Side-chain replacements in a minibinder against a Pacearchaeota nucleotidyltransferase domain

The surface this binder covers is a patchwork of strands, loops and helical segments, with aromatic and aliphatic side chains lying beside a cluster of aspartates. It belongs to a polymerase beta nucleotidyltransferase domain-containing protein from Candidatus Pacearchaeota, and the binder is a helical miniprotein of 65 residues.

Target sequence: MKQKPEKIIYDNQKLILNKIVDFIRTILNENVKEAYLFGSVVNGKFGKYAENYKSHEGSDIDLIVFIKNRKVPNNWKYLNTEKTFWKLYRAGKIEINGITHKVDALVVKNGEEEIARKSDIFKGKVLRLK

Starting binder: GLSRAEVRRVLFDIAEPALGFVRRMREEGYADYDDSISDEQLLALMLRDPDFREPARRAVARERQ

A model of the two together, with the target as the first chain:
């Protein structure tokens, strides 16, 4: 079992977050009713790995969305993963400081909205984008 | 063991750790992992994993109170 490498947290977390927010707004469309960032990006722990880890160069950008009309944005790729109240999509990627950071989106399943809002994700820190 | 409803409630309370586990298993090719596994199987795998066992165990303990 290979150990996870040390994560080097970026110095300018607020500037990084603003850049990520600007990027995320470009990949949302009219079918996304609500969008929230969570995880390391909103907790000041966004960074890169000291060496590549499982094809990841750094922190993932964690997004959770509520959609309308059951239409996920066309260019988001379903990752064949569906659990509890969400389906997992790759919504994009952004390069920051020469490091590629992937955007993973939890798309809340139709009819599971109330349960999603009561989950531990929303009991923690979130940043609403729409 | 836990009922289906209880497992689902446990996984609601650890949705962020569960995402982390699912993401890691997709990337690492975990021998027993298949994207189609049930919620029960997901929780069982998390309980066996040294990195995810503690949040899963705490959530199970809270459910049994």
């Amino acid at each position: 079992m290979k150990q996870k490498p040390e994560k080097i947290i970026y110095d300018n977390q607020k500037l990084i977050l603003n850049k990520i927010v600007d990027f995320i707004r470009t990949i949302l469309n009219e079918n996304v009713k609500e969008a929230y960032l969570f995880g390391s990006v909103v907790n000041g722990k966004f960074g890169k790995y000291a060496e590549n880890y499982k094809s990841h160069e750094g922190s993932d950008i964690d997004l959770i969305v509520f959609i309308k009309n059951r239409k996920v944005p066309n260019n988001w790729k379903y990752l064949n993963t569906e659990k509890t109240f969400w389906k997992l999509y790759r919504a994009g990627k952004i390069e920051i400081n020469g490091i590629t950071h992937k955007v993973d989106a939890l798309v809340v399943k139709n009819g599971e909205e109330e349960i999603a809002r009561k989950s531990d994700i929303f009991k923690g820190k979130v940043l609403r984008l729409k | 063991g836990l009922s289906r409803a209880e497992v689902r409630r446990v996984l609601f309370d650890i949705a962020e750790p569960a995402l982390g586990f699912v993401r890691r298993m997709r990337e690492e090719g975990y021998a027993d992992y298949d994207d189609s596994i049930s919620d029960e199987q997901l929780l069982a795998l998390m309980l066996r994993d040294p990195d995810f066992r503690e949040p899963a165990r705490r959530a199970v303990a809270r459910e049994r109170q």

The binder's first helix lies against target Thr84, Phe85 and Ile115. Its second helix crosses the hydrophobic patch around target Phe38 and Leu106 and reaches the acidic cluster of Asp60, Asp62 and Asp104. The third and fourth helices meet the target near Asn80 and Lys83.

Every structure here is a prediction, and every effect on binding is computed from those models rather than measured. Each candidate makes one replacement in the binder and is compared with the incumbent, the best design up to that point.

1. With p.Leu11His, in the first helix, the candidate ranks worse than the starting design. Leucine rests against target Thr84, while the histidine version cannot be placed reliably on the target. A polar ring may be a poor substitute for an aliphatic side chain beside the threonine's methyl group.

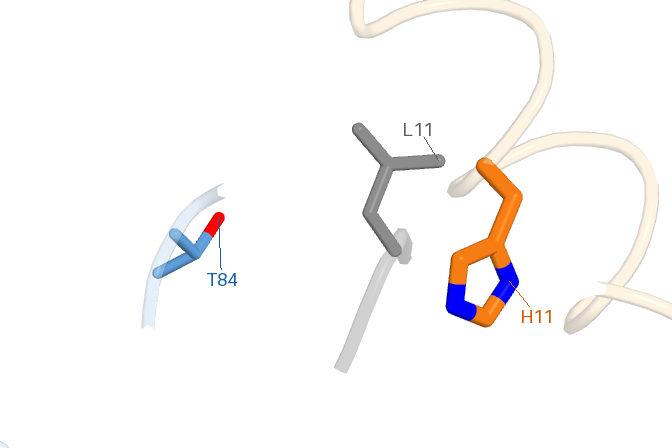
The p.Leu11His site beside target Thr84, with the old side chain in gray, the new one in orange and the target in blue. Throughout, dashed lines are the polar contacts of just the one model drawn; the description keeps to bonds found in a majority of the models.

2. The replacement p.Arg8Ser, a turn earlier in that helix, is predicted to weaken binding. Arginine forms a salt bridge with target Glu112, which a short, neutral serine cannot reproduce. That loss is a plausible cause, though the new complex is too uncertain for its contacts to be read.

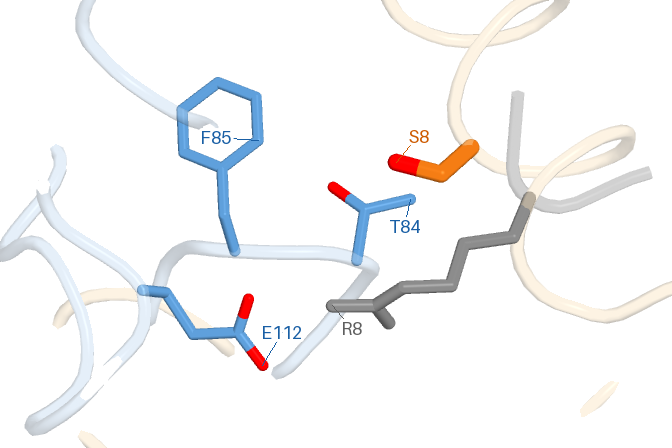
The p.Arg8Ser variant laid onto the incumbent's pose, with target Thr84, Phe85 and Glu112.

3. At the same position, p.Arg8Thr is computed to be unfavorable. Threonine offers a methyl group that serine lacks, but still has neither the reach nor the charge to pair with target Glu112 as arginine does. The model gives no dependable binding arrangement, and Arg8 stays in the binder.

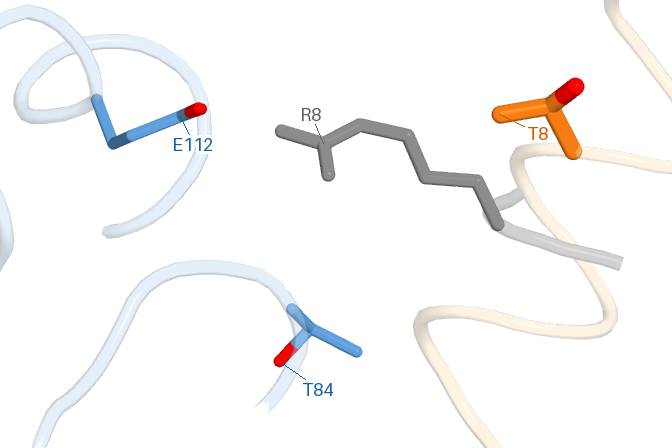
Target Thr84 and Glu112 beside p.Arg8Thr, superimposed on the incumbent's pose.

4. In the second helix, p.Arg26Gly leaves the ranking about the same. Arginine lies against target Leu79 and hydrogen-bonds to its backbone and to target Thr81, whereas glycine makes no lasting contact. Elsewhere, binder Arg23 gains packing against target Asp104 and binder Tyr33 against target Thr81, which may offset the loss. The replacement is not carried forward.

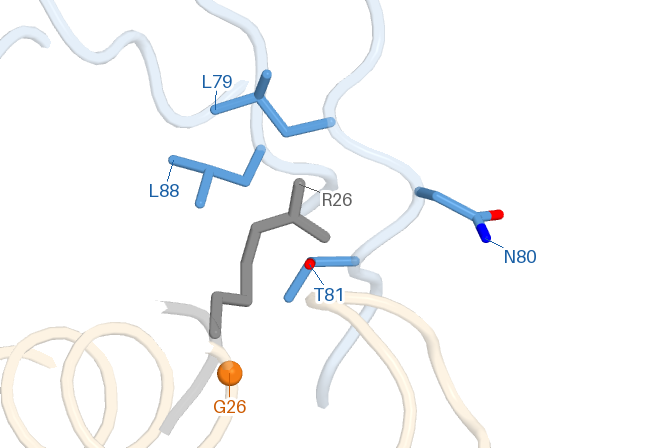
The p.Arg26Gly site with target Leu79, Asn80, Thr81 and Leu88.

5. Next door, p.Glu27Asp has little effect on predicted affinity. Glutamate touches target Lys54 and His56 and hydrogen-bonds to Ser55; the shorter aspartate hydrogen-bonds to His56 instead. Binder Asp35 also picks up a salt bridge with target Lys83. The contacts seem to be reshuffled without net gain, and the incumbent stands.

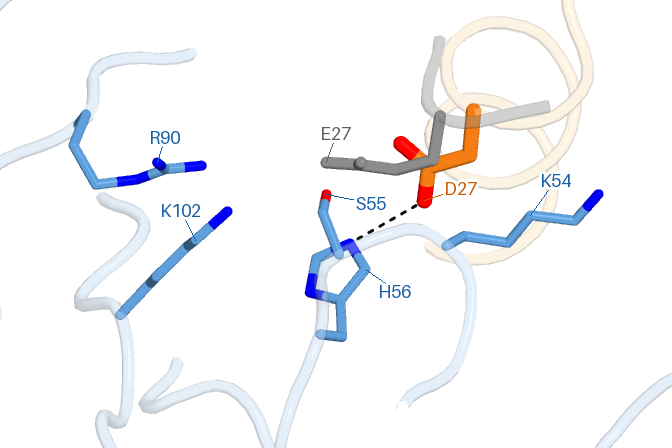
The p.Glu27Asp site among target residues including Lys54, Ser55 and His56.

6. The candidate carrying p.Ala15Phe, early in the second helix, ranks worse. Alanine nestles against target Phe85 and Ile121 while its backbone hydrogen-bonds to target Asp120. With phenylalanine, the binder's placement becomes doubtful. The likely reason is crowding, since a helix that approaches so closely leaves little room for a ring.

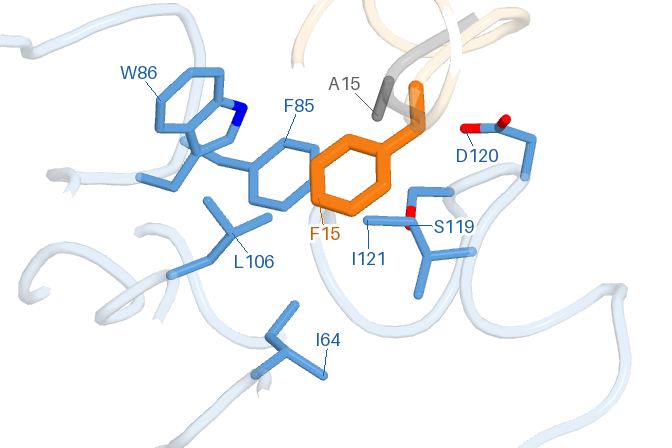
The p.Ala15Phe variant overlaid on the incumbent's pose, near target residues including Phe85, Trp86, Asp120 and Ile121.

7. In the first helix, p.Asp13His is computed to be roughly neutral. Aspartate's salt bridge with target Lys123 disappears, and histidine only grazes that lysine and target Asp120. Binder Glu28 and Tyr30 gain contact with target Met1, so the bridge is either dispensable or compensated. The incumbent is unchanged.

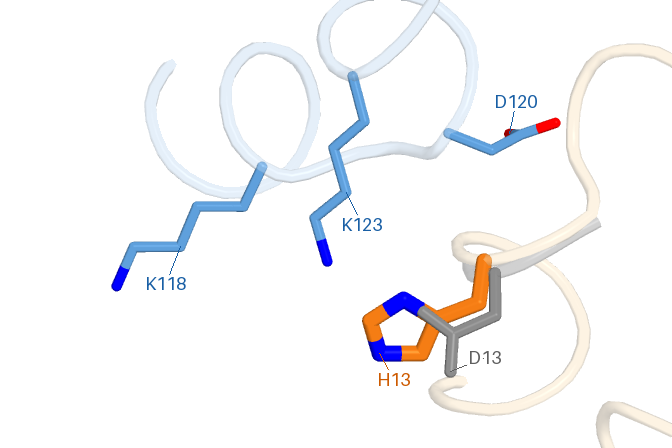
The p.Asp13His site with target Lys118, Asp120 and Lys123.

8. With p.Arg8Leu, predicted affinity decreases. Leucine cannot keep the salt bridge to target Glu112, and no trustworthy pose emerges. Because leucine is a good helix former, the weaker helix preference of serine and threonine is unlikely to be the whole explanation at this position.

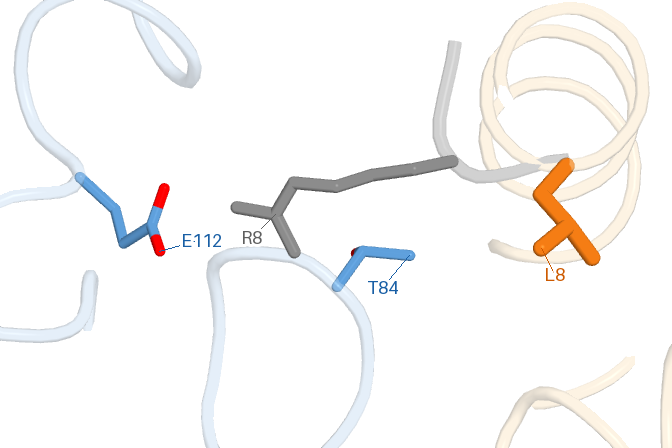
The p.Arg8Leu variant placed on the incumbent's pose, beside target Thr84 and Glu112.

9. The replacement p.Leu11Arg is predicted to weaken binding. A long, charged side chain takes the place of the leucine on target Thr84, and the model leaves the new contacts unresolved. Together with the histidine result, this suggests that the spot prefers nonpolar packing.

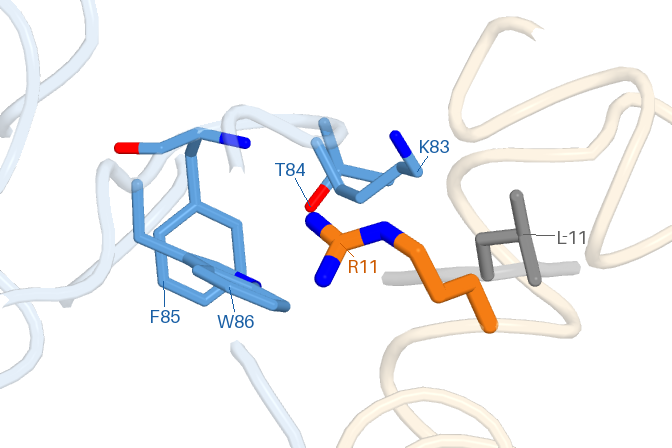
Target Lys83, Thr84, Phe85 and Trp86 around p.Leu11Arg, shown in the incumbent's pose.

10. The candidate with p.Arg8Val ranks worse. Valine has no charge to offer target Glu112, and the docking is again uncertain. Small polar and hydrophobic replacements have now fared alike here, which points to arginine's length and positive charge as the useful features.

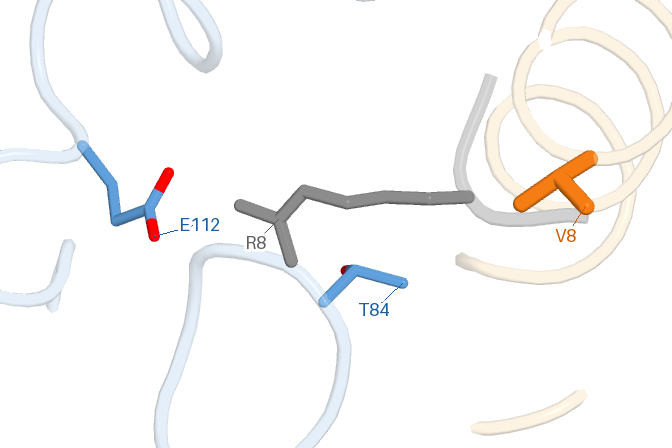
The p.Arg8Val variant superimposed on the incumbent's pose, with target Thr84 and Glu112.

11. In the second helix, p.Leu19Ile is computed to be unfavorable. Leucine sits among target Phe38, Trp86, Leu88 and Leu106, but its isomer yields no convincing complex. Size and hydrophobicity hardly change, so shape is the probable issue: isoleucine branches next to the backbone, which may suit both the patch and the helix less well. The starting design remains the incumbent.

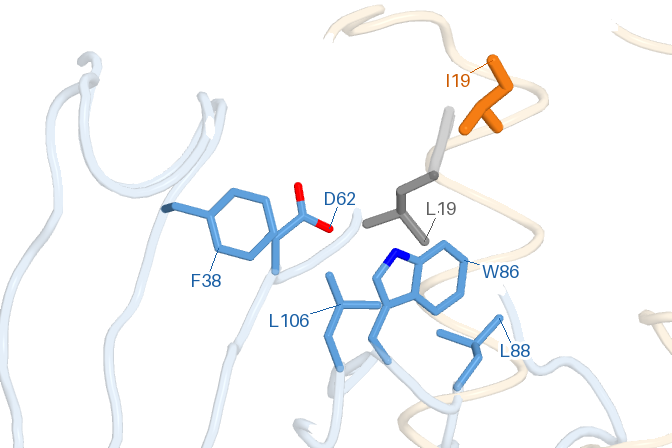
The p.Leu19Ile variant laid onto the incumbent's pose, with target Phe38, Asp62, Trp86, Leu88 and Leu106.

12. With p.Phe12Ala, in the first helix, predicted affinity increases greatly. Phenylalanine contacts target Thr84, Phe85 and Ile115. Alanine gives up Thr84 but keeps the others, along with a backbone-to-backbone hydrogen bond to target Asp120. Binder Arg8 now settles against target Thr84, although it also comes near the like charge of target Lys109. A reasonable inference is that the ring is too bulky here and a methyl group lets the helix seat more comfortably. This candidate becomes the incumbent.

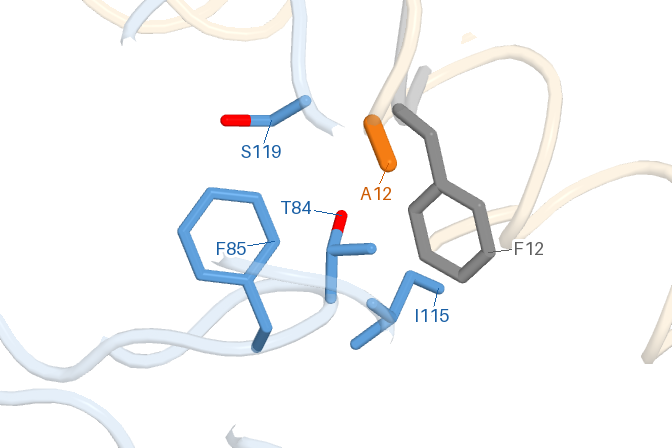
The p.Phe12Ala site with target Thr84, Phe85, Ile115 and Ser119.

13. Added to that design, p.Asp34Ile in the third helix is predicted to strengthen binding. Aspartate has no persistent contact with the target, while isoleucine hydrogen-bonds through its backbone to target Lys83. Binder Asp35 loses its own backbone bond to that lysine, and binder Glu28 loses a hydrogen bond to target Tyr53. These exchanges do not clearly explain the gain; the new side chain may act by altering the local backbone shape. The new incumbent carries both Ala12 and Ile34.

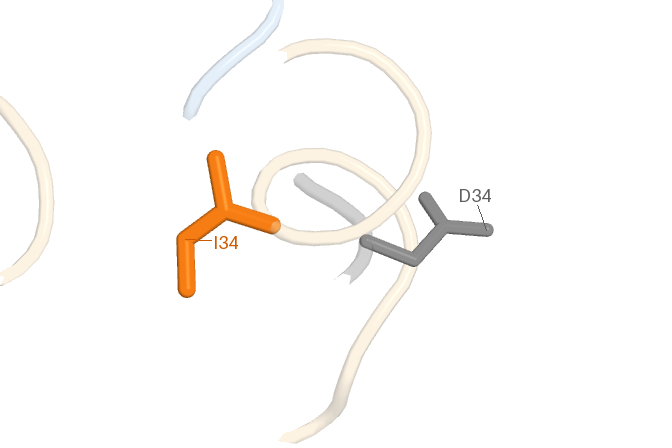
The p.Asp34Ile site, with no target residue near enough to be drawn.

14. The candidate with p.Asp13Gly ranks about level with this incumbent. Glycine drops the salt bridge to target Lys123 and merely brushes target Asp120. As histidine also gives up the bridge at no evident cost, it probably contributes little. The binder keeps Asp13.

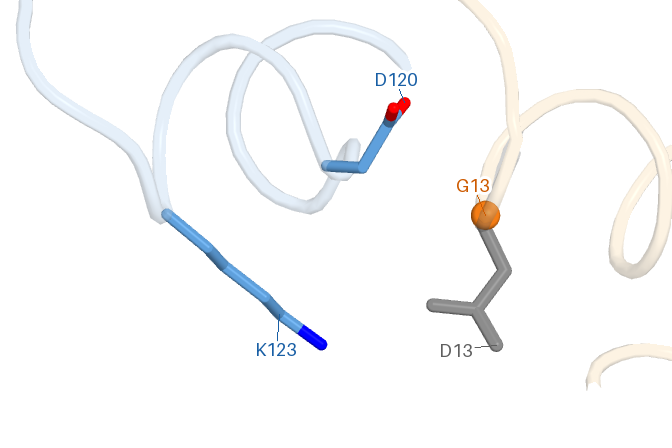
The p.Asp13Gly site beside target Asp120 and Lys123.

15. Late in the second helix, p.Glu28Ile makes no appreciable difference to predicted binding. In the incumbent, glutamate only skims target Met1 and Lys2, and isoleucine finds no regular partner. A new salt bridge between binder Glu27 and target Lys54 brings no clear advantage, so the replacement is set aside.

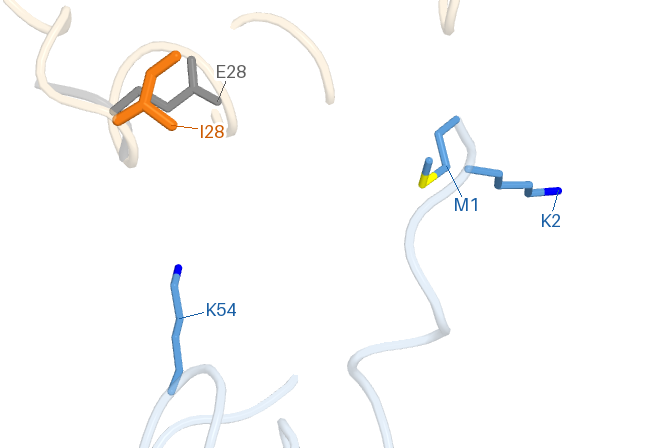
The p.Glu28Ile site with target Met1, Lys2 and Lys54.

16. With p.Glu28Phe, predicted affinity holds about steady. The ring makes just a glancing contact with target Lys2, while binder Glu27 gains a hydrogen bond to target Tyr53 and a salt bridge to Lys54. Binder position 28 appears too peripheral for a hydrophobic side chain to bury much surface, and the incumbent stays.

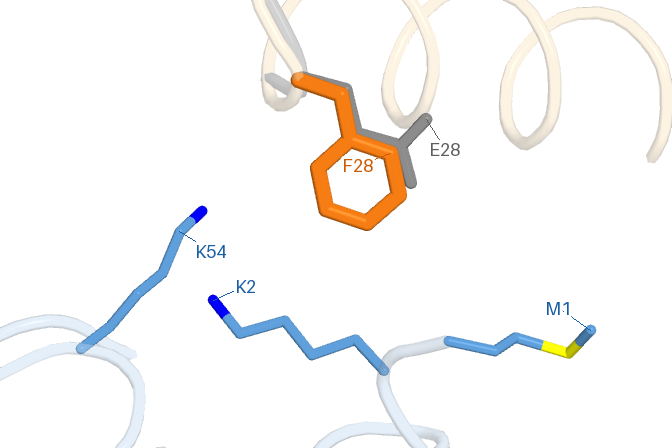
Target Met1, Lys2 and Lys54 around the p.Glu28Phe site.

17. The replacement p.Leu19Phe ranks about the same as the incumbent. Leucine in this design contacts target Phe38 and Leu106; phenylalanine keeps both and extends to Asp62, Trp86, Leu88 and Asp104. The wider packing may be offset by placing a nonpolar ring against carboxylates, and binder Asp13 also loses its bridge to target Lys123. The site seems to accept extra bulk more readily than branching near the backbone, though the isoleucine result comes from the starting design. Leucine is retained.

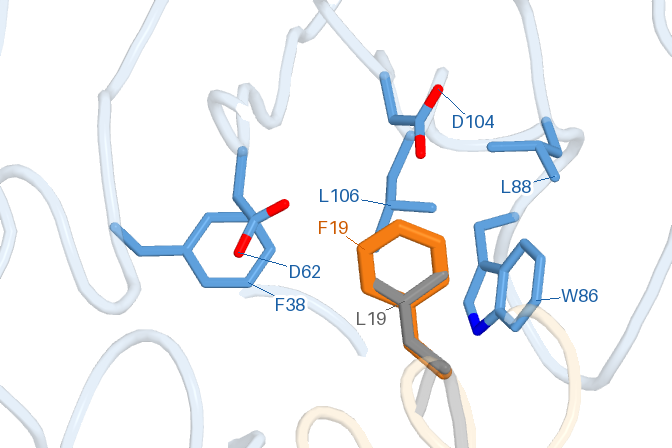
The p.Leu19Phe site with target Phe38, Asp62, Trp86, Leu88, Asp104 and Leu106.

The best design overall is candidate 13, which combines p.Phe12Ala and p.Asp34Ile. It ranks far better than the start, and its interface is predicted with confidence.

Final binder: GLSRAEVRRVLADIAEPALGFVRRMREEGYADYIDSISDEQLLALMLRDPDFREPARRAVARERQ

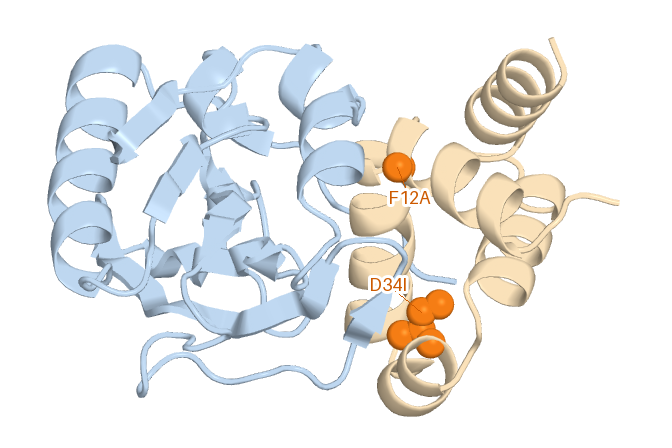
The whole final complex, with the target in pale blue, the binder in pale orange and the side chains from p.Phe12Ala and p.Asp34Ile as orange spheres.

Against this target, the predictions favor small side chains where the binder passes close to target Phe85, Ile115 and Asp120: alanine ranks above phenylalanine at both binder positions 12 and 15. They also favor a long, positive arginine at position 8 to reach target Glu112, and a nonpolar leucine at 11 against target Thr84. Leucine or phenylalanine serves at 19, over target Phe38 and Leu106, and isoleucine is preferred to aspartate at 34, for reasons that are less clear. Binder Arg23 pairs with the target's aspartate cluster in both the starting and final models, although no candidate tests its contribution.

The changes that the predictions discourage are a bulky ring at binder position 12 or 15, a shorter neutral residue at 8, histidine or arginine at 11, and isoleucine at 19. Positions 13, 26, 27 and 28 tolerate the replacements tried with little change in rank, even when a modelled salt bridge or hydrogen bond is lost.